# Designing a minibinder for an Imm50 family immunity protein

The target is an Imm50 family immunity protein from Photobacterium damselae. Its binding site spans strands, loops and a helical stretch, mixing hydrophobic and charged side chains.

Target sequence: MNWTKYLLDSNKIKAIFGDKIPSIEAIDLHEVLLNRDGPKVTFRFDLSDYPDNPPKKWQAAGFNCVQVQLVALSVHDLQINGFSIKYKCGMSISSDEKQILSVKIDKNDLKIYLKAEHLFIDSISAYVNSN

Starting minibinder, 88 residues: GRKRVYRVQILLKIGNRYWVFVLILDDDDFFSEVFTVDSGKPEPVKFSFDDDEYELKATDDGVKFSVDDNSIDVSLKDKTGTLEIIDN

Folding the sequences together gives this model.
Amino acid sequence: MNWTKYLLDSNKIKAIFGDKIPSIEAIDLHEVLLNRDGPKVTFRFDLSDYPDNPPKKWQAAGFNCVQVQLVALSVHDLQINGFSIKYKCGMSISSDEKQILSVKIDKNDLKIYLKAEHLFIDSISAYVNSN
Amino acid sequence: GRKRVYRVQILLKIGNRYWVFVLILDDDDFFSEVFTVDSGKPEPVKFSFDDDEYELKATDDGVKFSVDDNSIDVSLKDKTGTLEIIDN
Repeated sequence: MNWTKYLLDSNKIKAIFGDKIPSIEAIDLHEVLLNRDGPKVTFRFDLSDYPDNPPKKWQAAGFNCVQVQLVALSVHDLQINGFSIKYKCGMSISSDEKQILSVKIDKNDLKIYLKAEHLFIDSISAYVNSN
Repeated sequence: GRKRVYRVQILLKIGNRYWVFVLILDDDDFFSEVFTVDSGKPEPVKFSFDDDEYELKATDDGVKFSVDDNSIDVSLKDKTGTLEIIDN
């Protein structure tokens, strides 16, 4: 449940959400970007949770949705199957005995699996999601 | 005085490019970011945090992290450097 323990640093999440770690079991996945420089894979998605005490700038702007860009770096064993208009899905993160991380998404026809040596949040922002 | 801890870690190097994790901590603030530092470029990577300016620059075998008159040399072999500064 505490997926942030697998990150290089969880301070960005803690600064926004405090002790109430946001869930990644129902994310809205917008983009999976593959870059051989790393190699890295970037997941851009909306969280299903919004912080109880958001930054003042977010509050003033009336934002209601948090978007994360999560980067897997030094990627191995990348597999992507499926492609869909809608990517409301769960993400699971685990590590093996050698501290190699696994990231998995498995929802309907969408299947994403990779191994990586590092995970970090590249950015975390907010916006207004009308839907 | 203000006490600040810096942790600089080379995550990996691909070609001429270092991927460098920087963590800056004190009692009130934190900063964390991953930078790319290209040993083929003469200009350092520069950023600001809490009224201080920082530089990351490739060296012969790693990366040098600098703030004011202080620096950390992090080698690809050892990968991690930590510096603690107490401003008296």

At the start, the binder's first strand meets target Leu8, Gly38, Leu73 and His118. Its second reaches from target Asp9 to Asp37 and Lys40, and its third covers Phe120 and the helical Asn11, Lys12 and Ala15.

All structures and binding effects here are computed, not measured. Each trial changes the parent, meaning the best binder so far.

## The first strand and its neighbours

Trial 1. What does Ile14→Leu/Leu23→Ala do?

Prediction: Modelled affinity is about the same, and the parent stays. Binder Leu14 only grazes target Gly38, where isoleucine rests against it, and Ala23 gives up a faint touch on target Asp9 and Asn11. These contacts seem to contribute little.

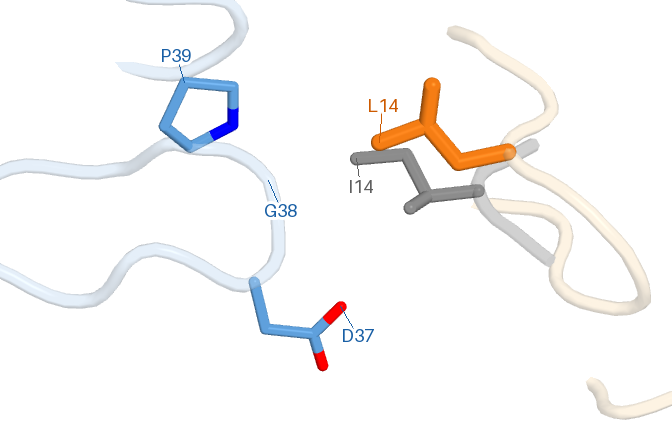
Ile14→Leu beside target Asp37, Gly38 and Pro39, with the old side chain gray, the new one orange and target residues blue. Dashes in these pictures mark polar contacts in a single prediction; the text follows the consensus of the predictions, so the two can differ.

Trial 2. How does Ile14→Thr/Val34→Tyr fare?

Prediction: Predicted affinity increases, and both changes are carried forward. Binder Thr14 still lies against target Gly38, and Tyr34 against target Phe120. Binder Phe21 now reaches Phe120 too, and Glu33 gains a salt bridge with target Lys12, although binder Leu11 and Leu12 leave target Leu73. A small polar threonine may suit the loop's backbone, but neither change is tested alone.

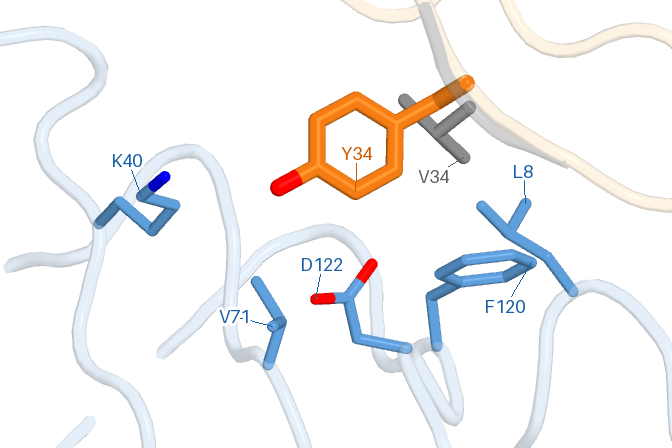
Val34→Tyr with target Lys40, Phe120 and Asp122.

Trial 3. What follows from Arg17→Met/Glu33→Arg?

Prediction: The pair is predicted to diminish binding and is dropped. The salt bridges from binder Arg17 to target Asp37 and from binder Glu33 to target Lys12 disappear, and neither replacement finds a lasting partner. Lost charge pairing is the likely cost.

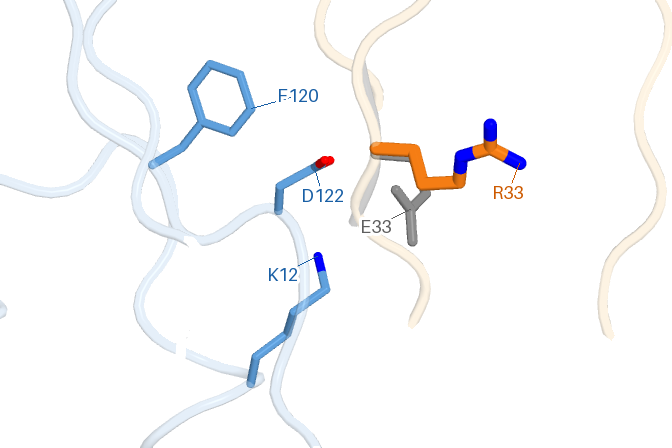
Glu33→Arg near target Lys12, Phe120 and Asp122.

Trial 4. What happens with Leu11→His/Thr14→Lys?

Prediction: Predicted affinity decreases sharply, so the parent stands. In the parent, Leu11 nestles against target Leu8 and His118, with a backbone hydrogen bond to the latter, and Thr14 meets target Gly38. The variant cannot be placed reliably, so its contacts are unknown. A polar ring may suit the leucine's surroundings poorly, or lysine may be too long for the loop.

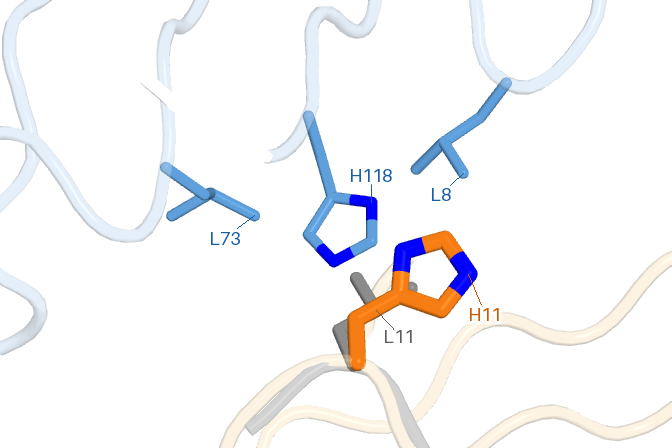
Leu11→His, overlaid on the parent's pose, with target Leu8, Leu73 and His118.

## The aromatic contacts and their surroundings

Trial 5. How does binding respond to Phe21→Trp/Phe30→Ala?

Prediction: Computed affinity decreases, and neither change is kept. Binder Trp21 retains target Leu8, Asp9 and Phe120 and adds a hydrogen bond to Asp9. Binder Ala30, however, reaches only Asn11 of the target helix, whereas phenylalanine also covers Lys12 and Ala15. Uncovering the helix may outweigh the new bond.

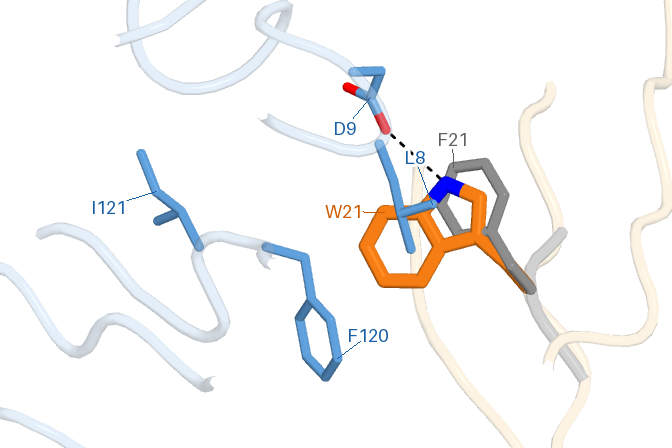
Phe21→Trp beside target Leu8, Asp9 and Phe120.

Trial 6. What about Leu11→Ile/Phe30→Trp?

Prediction: This is predicted to diminish binding greatly, leaving the parent in place. Binder Trp30 covers the same helical residues as before, but Ile11 trades target Leu8 for Leu73 and lacks the backbone hydrogen bond to His118. Binder Thr14 and Phe21 also lose target Gly38 and Phe120, respectively. Either the altered branching or the larger ring could shift how the strands sit.

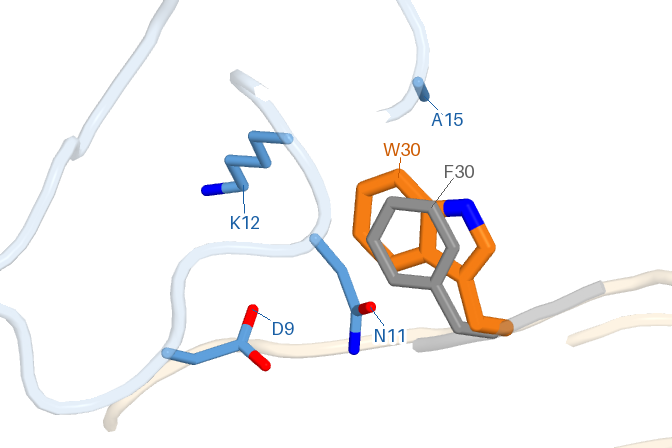
Phe30→Trp with target Asn11, Lys12 and Ala15.

Trial 7. What is the effect of Phe35→Leu?

Prediction: Expected affinity is essentially unchanged, and the change is not adopted. Neither side chain at this third-strand position stays in contact with the target.

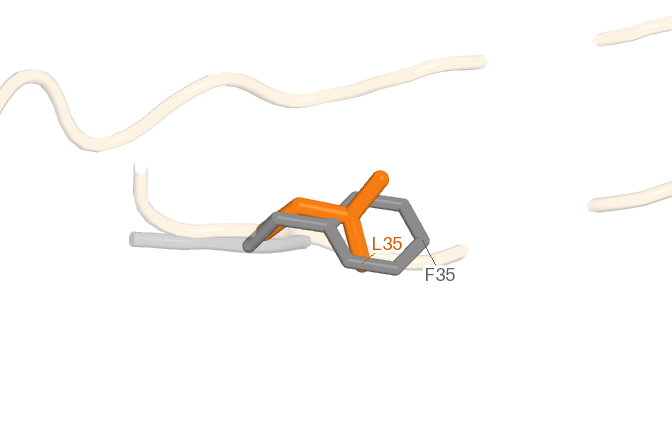
Phe35→Leu, with no target residue near enough to draw.

Trial 8. What does Leu23→Glu do?

Prediction: Predicted affinity decreases, so leucine stays. On the binder's second strand, Leu23 merely brushes target Asp9 and Asn11, whereas glutamate brings a negative charge close to Asp9. Repulsion is a plausible cause. Binder Leu12 and Thr14 also come away from target Gly38, and binder Arg7 loses its hydrogen bond to the backbone of target Leu8.

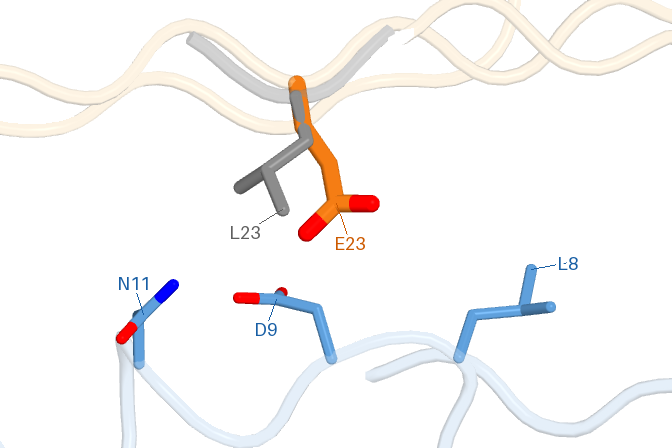
Leu23→Glu near target Leu8, Asp9 and Asn11.

Trial 9. How does Leu11→Phe/Leu12→Phe fare?

Prediction: Modelled affinity decreases steeply, and the pair is discarded. Both rings keep the leucines' neighbours and add target Leu73, but binder position 11 loses its backbone hydrogen bond to target His118. The extra bulk may hold the first strand out of hydrogen-bonding position.

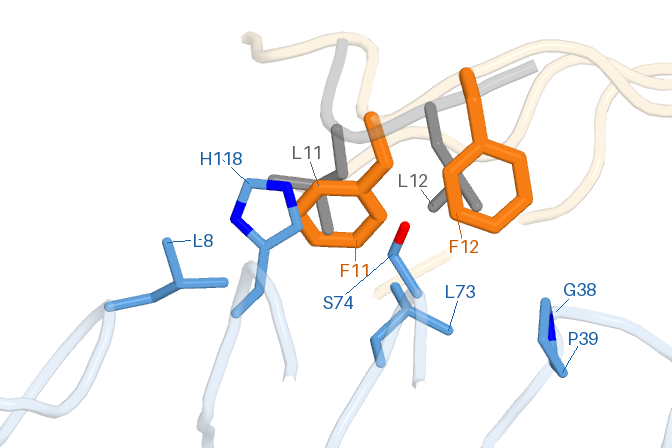
Leu11→Phe/Leu12→Phe among target Leu8, Gly38, Leu73, Ser74 and His118.

Trial 10. What comes of Asp87→Asn?

Prediction: Predicted binding holds about level, and the parent is retained. The change removes a charge on the binder's eighth strand, where neither residue has a steady target partner.

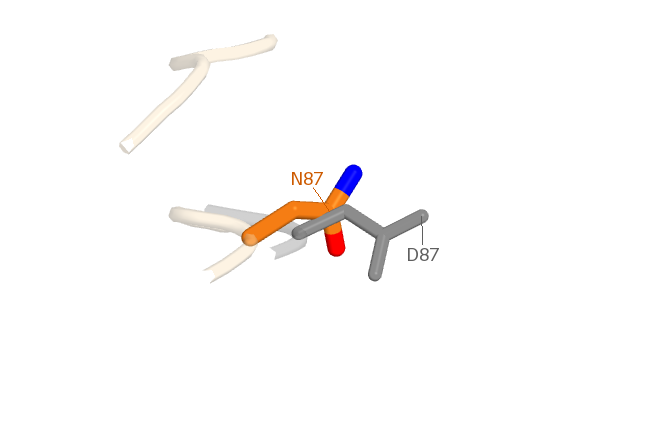
Asp87→Asn, with no target residue within drawing range.

Trial 11. What happens with Phe21→Met?

Prediction: This single change is predicted to diminish binding severely and is rejected. Binder Phe21 lies against target Leu8, Asp9 and Phe120, while the methionine variant has no dependable bound arrangement. A flexible chain apparently cannot replace the flat, rigid ring, even though both are hydrophobic.

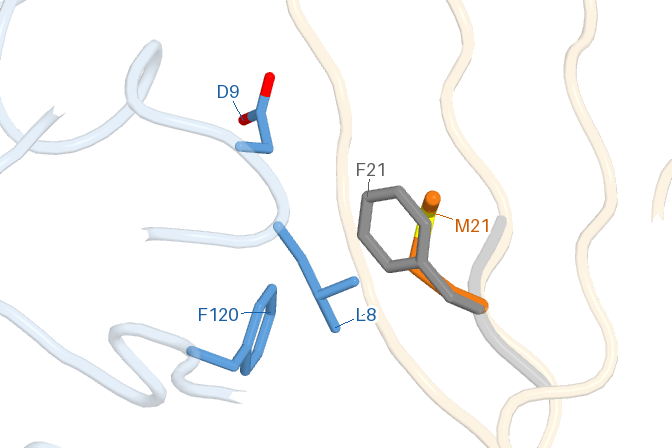
Phe21→Met, overlaid on the parent's pose, with target Leu8, Asp9 and Phe120.

Trial 12. How does binding respond to Leu11→Ile/Tyr34→Trp?

Prediction: Computed affinity decreases, and the parent remains. Binder Trp34 keeps target Phe120, adds Lys40 and hydrogen-bonds to Asp122. Yet binder Ile11 again lacks the backbone bond to target His118, and Leu12 loses target Ser74. The first strand's losses may outweigh the new contacts, though tryptophan could carry its own cost.

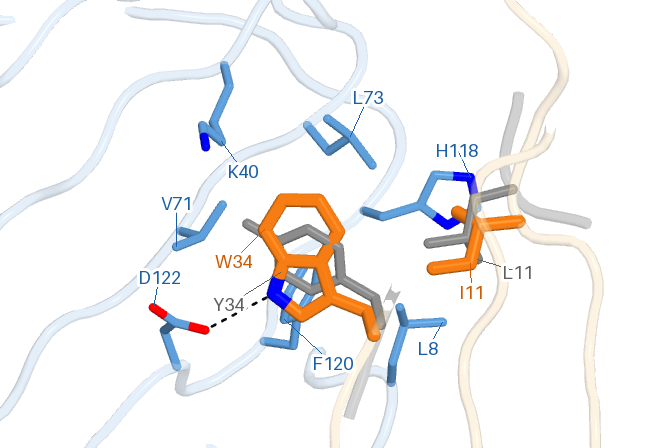
Leu11→Ile/Tyr34→Trp with target Leu8, Lys40, His118, Phe120 and Asp122.

## Around target Leu73, Asp9 and Asn11

Trial 13. What follows from Leu12→Thr/Tyr34→Val?

Prediction: The pair is predicted to boost binding and gives the new parent. Binder position 12 moves from target Gly38 and Ser74 to Leu73, which binder Leu11 also regains. The restored Val34 still meets target Phe120, though binder Phe21 no longer does, and binder Arg7 loses its bond to target Leu8. Better seating on Leu73 may explain the gain, and tyrosine appears dispensable.

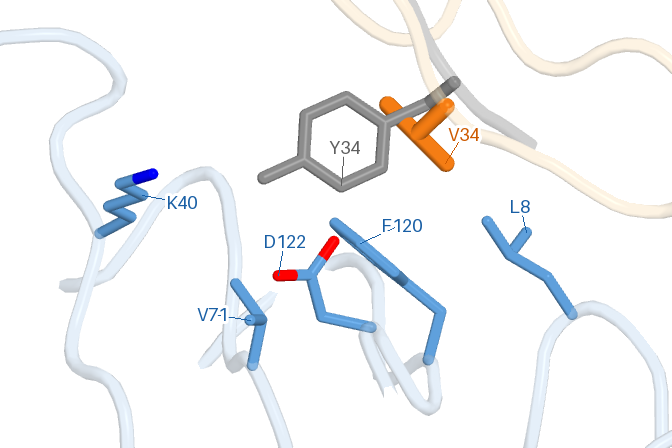
Tyr34→Val beside target Lys40, Phe120 and Asp122.

Trial 14. What about Leu11→Phe/Leu23→Phe?

Prediction: Predicted affinity decreases by a wide margin, and both leucines stay. Binder Phe23 settles against target Asn11, but Phe11 again forfeits the backbone bond to target His118. Binder Thr12 loses target Leu73, and Trp19 loses target Asp37 and Gly38. As in trial 9, crowding at position 11 is a reasonable suspect.

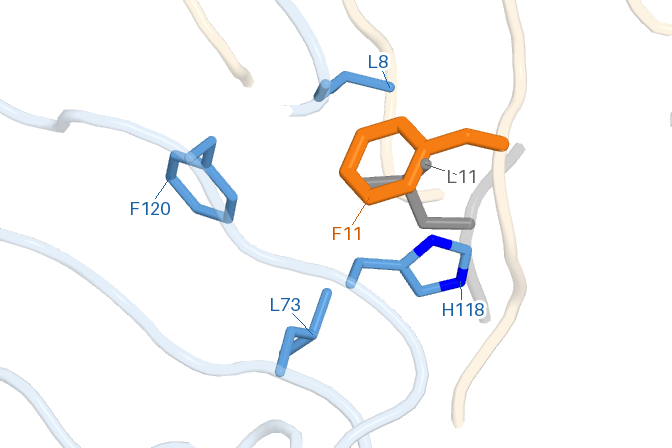
Leu11→Phe among target Leu8, Leu73, His118 and Phe120.

Trial 15. What does Ser32→Lys do?

Prediction: It is predicted to diminish binding strongly and is not kept. Binder Ser32, on the third strand, hydrogen-bonds to target Asp9 and has a backbone bond to Lys12. Lysine replaces these with a salt bridge to Asp9. Meanwhile, binder Leu11 loses its bond to target His118, and the binder's Phe21 and Phe30 lose target Asp9 and Lys12, respectively. The space probably cannot fit a long side chain, even one of complementary charge.

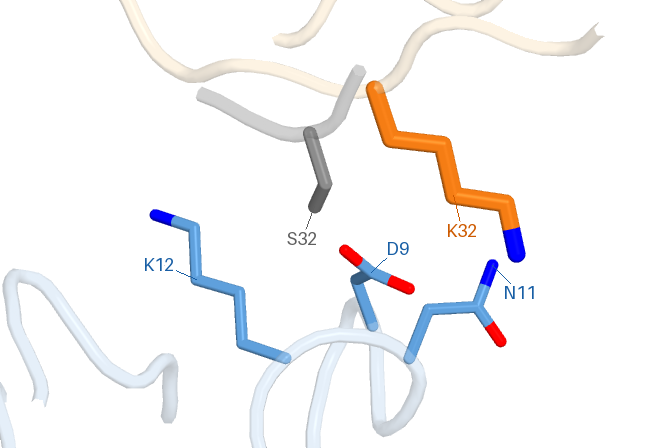
Ser32→Lys near target Asp9, Asn11 and Lys12.

Trial 16. How does Leu25→Glu fare?

Prediction: Modelled affinity scarcely moves, so the parent stays. On the binder's second strand, a glancing contact with target Asn11 becomes a hydrogen bond. That bond may only repay the cost of displacing water from the polar groups.

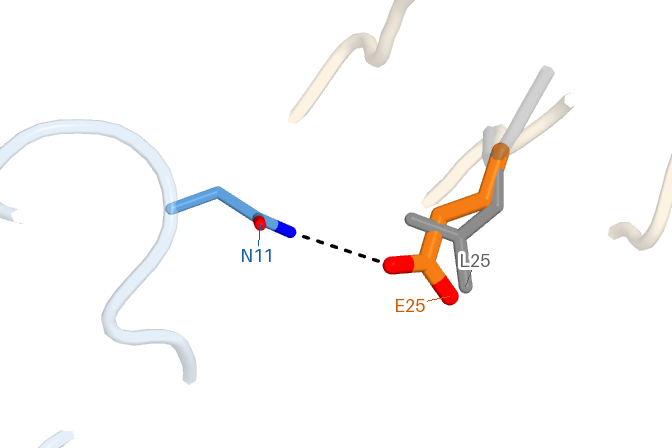
Leu25→Glu beside target Asn11.

Trial 17. What is the effect of Phe35→Leu in the current parent?

Prediction: Predicted affinity increases, and the change is kept. Neither residue engages the target steadily, so the contacts explain neither the gain nor the difference from trial 7.

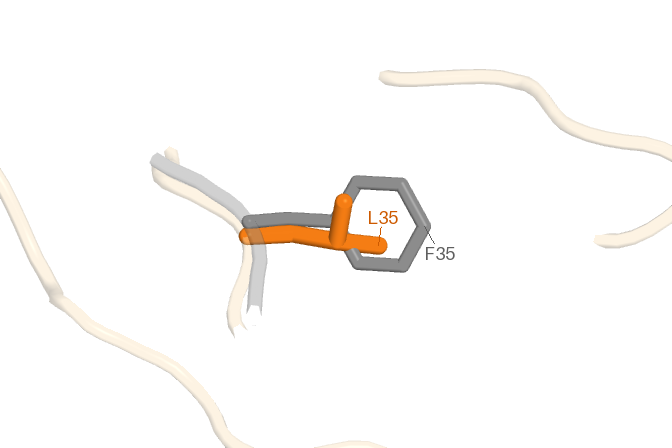
Phe35→Leu, with no target residue close enough to show.

## The whole interface

The best design comes from trial 17 and differs from the start by Leu12→Thr/Ile14→Thr/Phe35→Leu. Its predicted affinity is far higher than the starting design's, and its interface is modelled with confidence.

Final sequence: GRKRVYRVQILTKTGNRYWVFVLILDDDDFFSEVLTVDSGKPEPVKFSFDDDEYELKATDDGVKFSVDDNSIDVSLKDKTGTLEIIDN

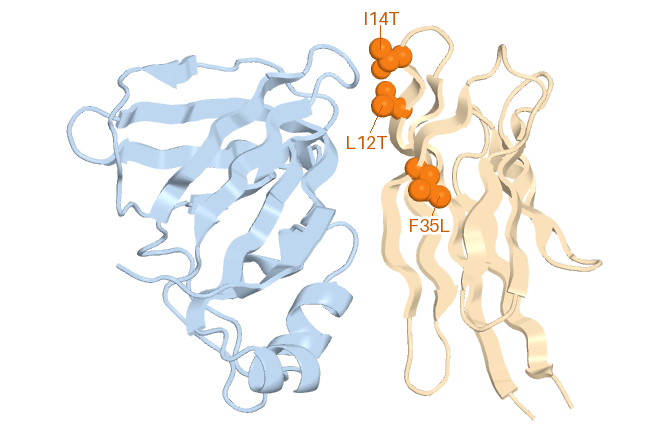
The final complex, with the target pale blue, the binder pale orange and side chains that differ from the start as orange spheres.

The predictions favor a binder with leucine at position 11, set against target Leu8, Leu73 and His118 with its backbone hydrogen bond intact. Every variant replacing it fares worse, though always alongside another change. Small polar threonines suit binder positions 12 and 14, the former meeting target Leu73 and the latter bonding to the backbone of Gly38.

They also favor aromatic rings at binder position 21, over target Leu8 and Asp9, and probably at 30, over the helix. Binder Trp19 spans target Asp37, Gly38, Lys40 and Leu73 but is never varied, and valine suffices at position 34. The preferred polar contacts pair binder Ser32 with target Asp9, binder Arg17 with target Asp37, and binder Glu33 with target Lys12.

The computed results argue against extra bulk at binder positions 11 and 32, a negative charge at 23, losing the ring at 21, and removing the salt bridges together. An added contact appears to be a poor trade when it costs the backbone hydrogen bond to target His118.